# Designing a minibinder around a methionine in a DUF559 protein

A methionine on a beta strand, with a helix nearby, marks the site explored here on a DUF559 domain-containing protein from Erythrobacteraceae. The binder is a 71-residue miniprotein. All structures, and all gains, losses and ties in binding, are computed rather than measured.

Target sequence: MADPQTLLWQHLKDTPKGLQFVRDHEAGGFVLPLYCAEAHLAIEVDDDPFKPKNDSERERWQEQHRVDIMQVPPSHVLRNASEVAAAILDIAGRRKERFAKIG

Starting binder: SKGRVIRLPRPARKGDRIRIRDKGLEIEVEILERHKYRADARVRFKSGIVRRATAYKAGRRWYLVVVEPPQ

This is the structural model for those sequences.
Amino acid sequence: MADPQTLLWQHLKDTPKGLQFVRDHEAGGFVLPLYCAEAHLAIEVDDDPFKPKNDSERERWQEQHRVDIMQVPPSHVLRNASEVAAAILDIAGRRKERFAKIG
Amino acid sequence: SKGRVIRLPRPARKGDRIRIRDKGLEIEVEILERHKYRADARVRFKSGIVRRATAYKAGRRWYLVVVEPPQ
Repeated sequence: MADPQTLLWQHLKDTPKGLQFVRDHEAGGFVLPLYCAEAHLAIEVDDDPFKPKNDSERERWQEQHRVDIMQVPPSHVLRNASEVAAAILDIAGRRKERFAKIG
Repeated sequence: SKGRVIRLPRPARKGDRIRIRDKGLEIEVEILERHKYRADARVRFKSGIVRRATAYKAGRRWYLVVVEPPQ
């Protein structure tokens, strides 16, 4: 069976709607599983084995670089990966537009 | 068939009723249920049409994803 992150990646690769995502981006000693730099947005397919909020170095890096993490449920991805990807792309597009005005 | 993303003015909470104006769209959003990373919402358009929508958490921000009714 395909891993949910890999399913989601199939919809995010190849720069859909001009939004370039990368997998496993190394940032400040941490890995961002799916990341769009122009949108300042990372995506985690979260079964919640982690507590990212108890990692203060990661939180500092996120605040310094103004990057937010969007967690999506694995069950939703397995059920309808294209719907999850559409929401991600819509949100990333809105954020890219906003950050382009700032930067 | 047009998707719209609206940043909520505050984190989603069950029972919230929020009036939003965004780029000519006027809506009232009611948060029906809050989950850890998403919320279920009911959106009422100026036309009176009602749709379900989902809000997603990204960091401290919440983004409502709503499909506008056909014109």

At the start, binder Tyr56 and Ala58 rest against that methionine, Met70, while binder Val5, Tyr63 and Val65 meet Ile91 on the target helix. Each candidate is made from, and compared with, the working design, meaning the best so far.

## V5Q/G59R

Q: Would the binder bind better or worse after V5Q/G59R?

A: Far worse, by prediction. Binder Val5, on strand 1, lies against target Asp90, Ile91 and Arg94, and the binder's loop residue Gly59 shares a backbone hydrogen bond with target Ile69. Larger polar replacements could disturb either spot, but the candidate cannot be placed reliably.

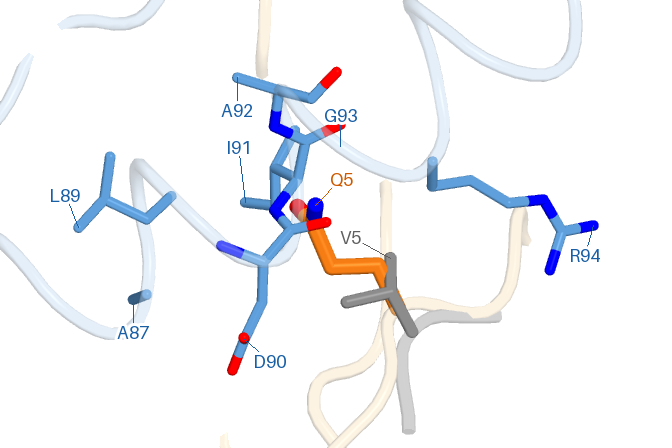
V5Q laid onto the earlier pose, with the old side chain gray, the new one orange and target residues, including Asp90, Ile91 and Arg94, blue. Dashes in these pictures mark polar contacts in a single prediction; the discussion ignores those that don't recur across predictions.

## Y56M/Y63H

Q: Does Y56M/Y63H compromise binding relative to the working design?

A: Yes, predicted binding falls sharply. On binder strand 5, Met56 keeps target Met70 but trades Ala87 and Ile91 for His76. On strand 6, His63 keeps target Ile91 but loses tyrosine's packing and hydrogen bond with Arg95. The binder shifts, and its Gly59 backbone bond breaks too.

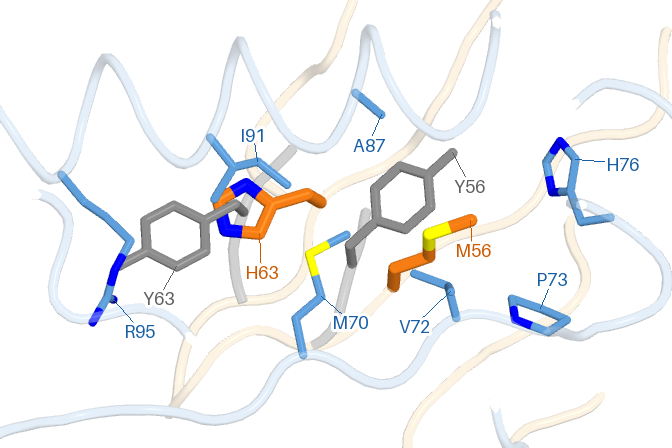
Y56M/Y63H with target Met70, His76, Ala87, Ile91 and Arg95.

## A58V

Q: Is A58V predicted to strengthen or weaken binding?

A: To strengthen it greatly, and it becomes the working design. On binder strand 5, alanine reaches only target Met70, while valine also reaches Arg95. Its two extra methyl groups probably fill spare room. The binder resettles, losing some contacts but bringing its Arg38 against target Pro73 and its Thr54 against target His76.

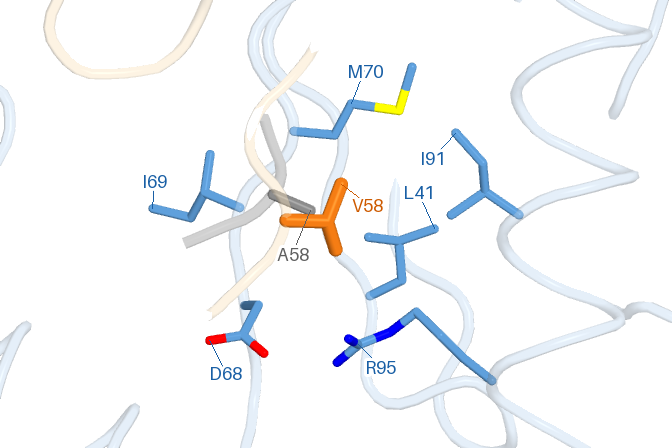
A58V with target Leu41, Met70, Ile91 and Arg95.

## T54W/V58R

Q: Does T54W/V58R favour or disfavour binding?

A: It strongly disfavours predicted binding. Along binder strand 5, Thr54 meets target His76 and Val58 meets target Met70 and Arg95. Both replacements are much bulkier, so crowding is plausible, though no trustworthy pose emerges to show it.

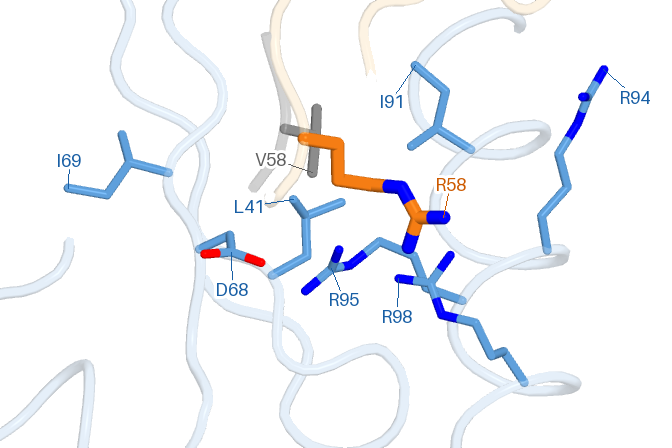
V58R laid onto the earlier pose, with target Asp68, Ile91 and Arg95.

## V58G/V67G

Q: Would binding be better or worse after V58G/V67G?

A: Much worse, the prediction says, and the binder's placement becomes uncertain. Gly58 has no side chain to offer target Met70 and may loosen its strand. Binder Val67, in a loop, only grazes target Glu83, but its share of the loss cannot be separated.

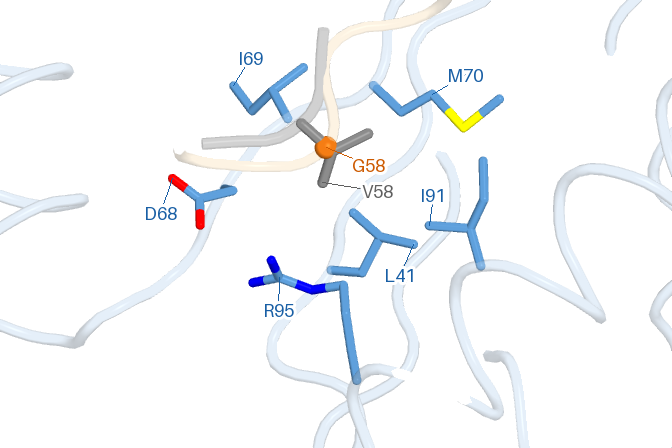
V58G with target Met70, Ile91 and Arg95.

## V58Y/R61Y

Q: Does V58Y/R61Y compromise binding?

A: Yes, severely in the model, which finds no dependable pose. Replacing Arg61 on binder strand 6 removes a positive charge beside target Arg98, but also a side chain that packs against it. Tyrosine may be too large for valine's place beside target Met70.

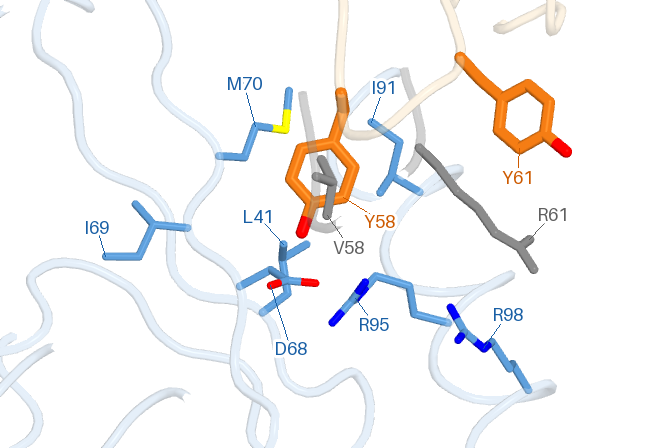
V58Y/R61Y with target Met70, Arg95 and Arg98.

## V58T

Q: Is V58T predicted to strengthen or weaken binding?

A: To weaken it. Threonine is shaped like valine, with a hydroxyl replacing one methyl, yet binder Thr58 only brushes target Met70, Arg95 and their neighbours. This suggests the spot needs nonpolar character as well as the right size.

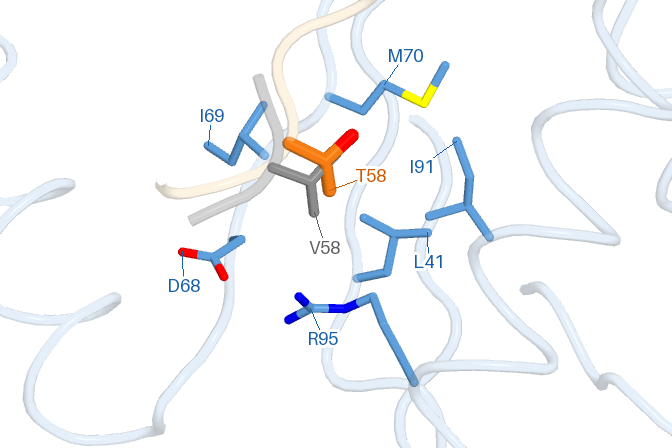
V58T with target Leu41, Met70, Ile91 and Arg95.

## R7T/Y56E

Q: Does R7T/Y56E favour or disfavour binding?

A: It heavily disfavours modelled binding, leaving no clear placement. Arg7, on binder strand 1, hardly reaches target Arg94, whereas binder Tyr56 spreads across target Met70, Gln71, Val72 and Pro73. Putting a charge against that largely nonpolar stretch is probably costly, though this pair doesn't isolate it.

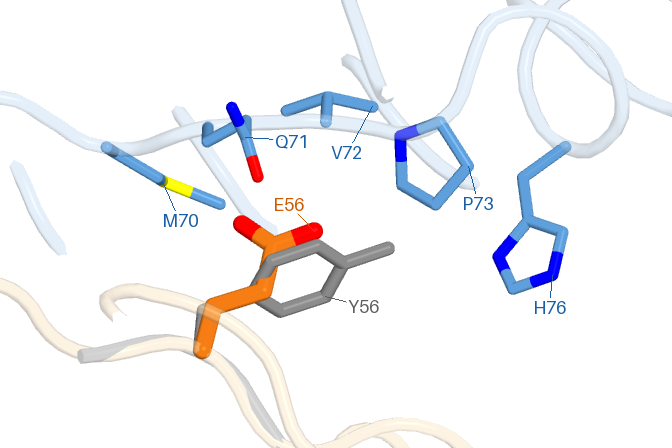
Y56E laid onto the earlier pose, with target Met70, Val72 and Pro73.

## V58Y/Y63L

Q: Would the binder do better or worse with V58Y/Y63L?

A: Far worse, as computed, with no reliable pose. Binder Tyr58 may again crowd target Met70, while binder Leu63 gives up the ring that covers target Ile91. Shrinking one side chain evidently doesn't compensate for enlarging the other.

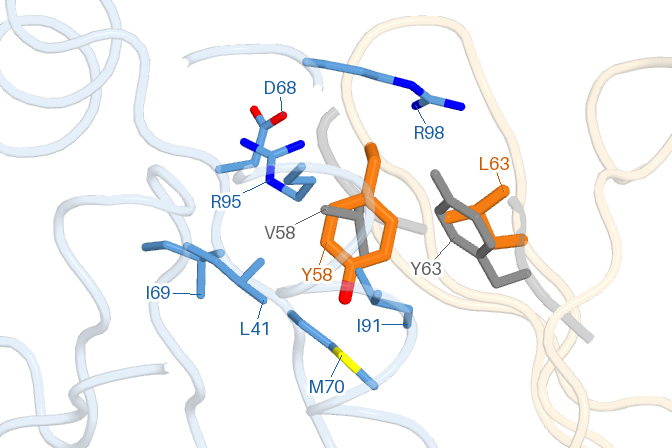
V58Y/Y63L with target Met70, Ile91 and Arg95.

## V58A/R61N

Q: Does V58A/R61N compromise binding?

A: Yes, the predicted loss is large. Binder Ala58 keeps target Met70 but loses Arg95, and binder Asn61 no longer meets target Arg98. The pose shifts, dropping the contacts that A58V brings with target Pro73 and His76. Reversing that substitution is a likely cause.

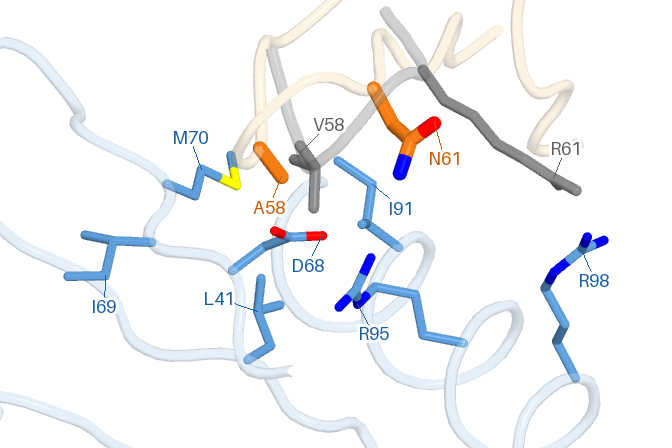
V58A/R61N with target Asp68, Met70, Arg95 and Arg98.

## R38H/Y56F

Q: Is R38H/Y56F expected to strengthen or weaken binding?

A: To strengthen it, and both substitutions join the working design. On binder strand 4, His38 keeps target Pro73 but gives up arginine's salt bridge to Asp47 and hydrogen bond to Gln71. Binder Phe56, lacking tyrosine's hydroxyl, retains only target Met70 and Val72. These reduced contacts don't explain the gain.

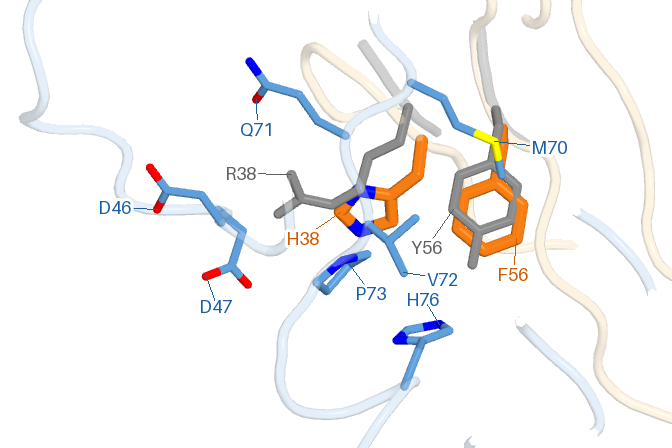
R38H/Y56F with target Asp47, Met70, Val72 and Pro73.

## K36R/R61N

Q: Does K36R/R61N favour or disfavour binding?

A: Neither, by prediction, so the working design stands. Binder loop position 36 only skims target Lys53 with either side chain. Binder Asn61 sheds both packing and charge repulsion with target Arg98, which may cancel. That fits V58A driving the earlier V58A/R61N loss.

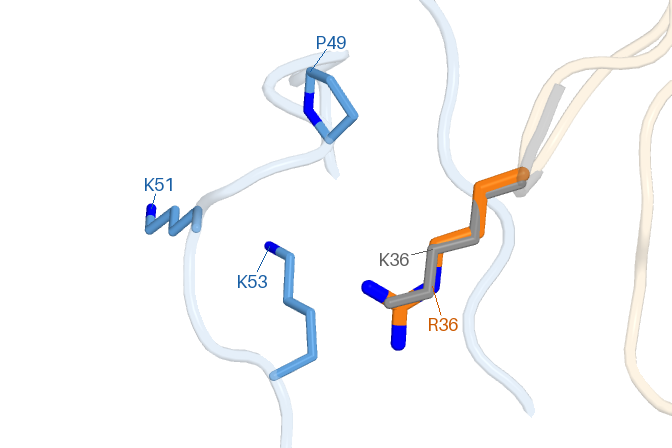
K36R with target Pro49, Lys51 and Lys53.

## Y37Q/V58Y

Q: Would binding be better or worse after Y37Q/V58Y?

A: Much worse in the model, and the pose is unresolved. The binder loses the Tyr37 loop ring that leans on target Gln71, and its position 58 again carries a bulky ring where valine fits among target Met70, Ile91 and Arg95. Either could hurt.

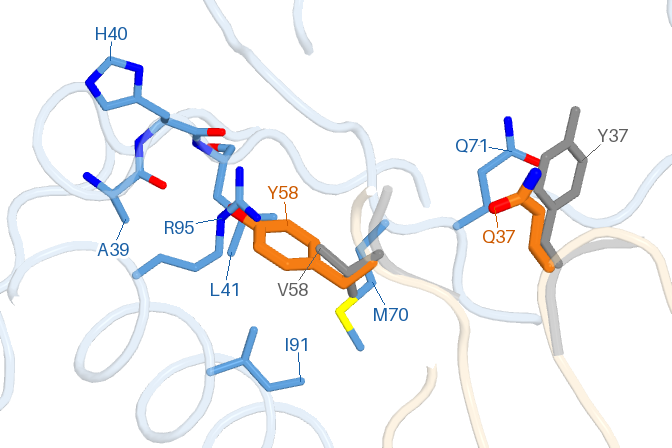
Y37Q/V58Y laid onto the earlier pose, with target Met70, Gln71 and Ile91.

## I6Q/Y37K

Q: Does I6Q/Y37K compromise binding?

A: Yes, predicted binding drops. Binder Lys37 still meets target Gln71, while Gln6, on binder strand 1, loses only a faint contact with target Arg94. The contacts reveal little; perhaps tyrosine's flat ring matters, or isoleucine supports the binder's fold.

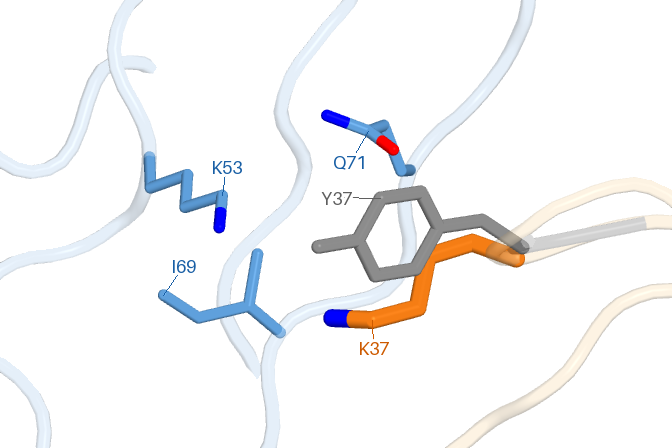
Y37K with target Lys53, Ile69 and Gln71.

## G3S/R10S

Q: Is G3S/R10S predicted to strengthen or weaken binding?

A: Neither; predicted binding stays about the same, and the pair is not kept. Both binder positions lie in loops without lasting target contact. Ser3 just grazes target Ala86 and Ser10 stays clear, which may explain the tolerance.

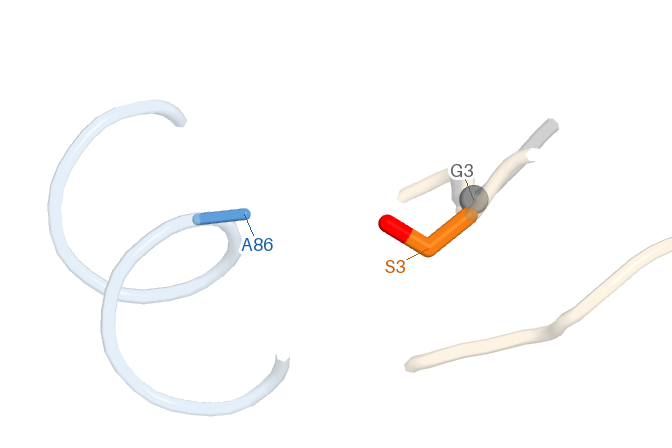
G3S with target Ala86.

## V5E/Y37N

Q: Does V5E/Y37N favour or disfavour binding?

A: It strongly disfavours computed binding. Binder Val5 sits against target Ala87, Asp90 and Ile91, a poor setting for a negative charge. The candidate adopts a different pose, with its Glu5 pairing with target Arg79 and its Asn37 away from target Gln71. The new salt bridge apparently cannot replace the original fit.

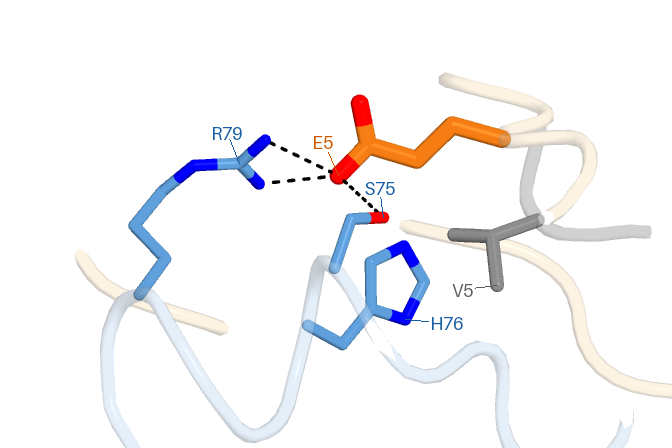
V5E with the old binder laid onto the new pose, beside target Ser75, His76 and Arg79.

## R7E/F56Y

Q: Would the binder bind better or worse after R7E/F56Y?

A: Better, by prediction, and both substitutions are kept. Binder Tyr56 holds target Met70 and Val72 and adds packing and a hydrogen bond with His76, while binder Thr54 loses its own bond to that histidine. Binder Glu7, like the arginine before it, scarcely reaches target Arg94, but its negative charge may suit that arginine-rich helix. Neither substitution can take sole credit.

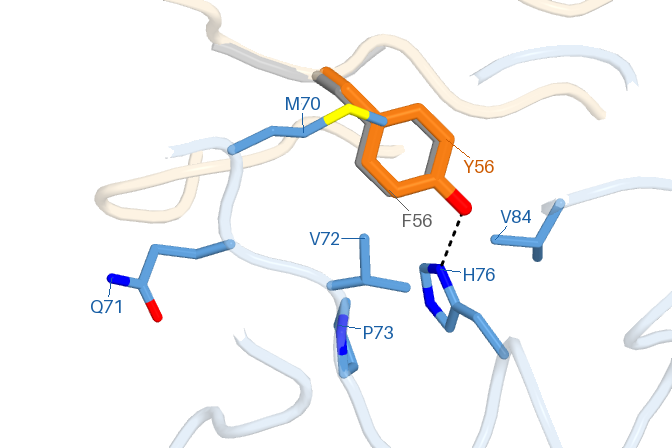
F56Y with target Met70, Val72 and His76.

## The best design: R7E/R38H/A58V

This last candidate is the best overall, with a confidently modelled interface and far better predicted binding than the start.

Final binder: SKGRVIELPRPARKGDRIRIRDKGLEIEVEILERHKYHADARVRFKSGIVRRATAYKVGRRWYLVVVEPPQ

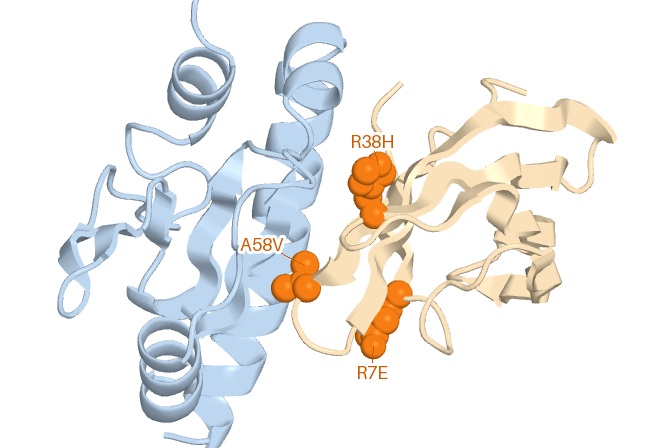
The final complex, with the target pale blue, the binder pale orange and the R7E/R38H/A58V side chains as orange spheres.

## What this target wants from a binder

The predictions favour nonpolar cover over target Met70 and Ile91. The clearest preference is for a compact, branched hydrophobic residue at binder position 58, where valine beats both alanine and threonine. Binder position 56 appears to want an aromatic ring against target Met70 and Val72, and tyrosine can also hydrogen-bond to target His76.

Around this centre, binder Val5, Tyr63 and Val65 lie along the target helix, and binder Tyr37 covers target Gln71. The binder's His38 and Glu7 each arrive in a favourable pair, so their individual value is uncertain. Binder positions 3, 10, 36 and 61 show some room for change.

The predictions argue against glycine, arginine or tyrosine at binder position 58, polar residues at 5, and losing the rings at 37, 56 or 63, although all of these warnings come from paired substitutions. A snug nonpolar fit appears to count for more here than any one salt bridge.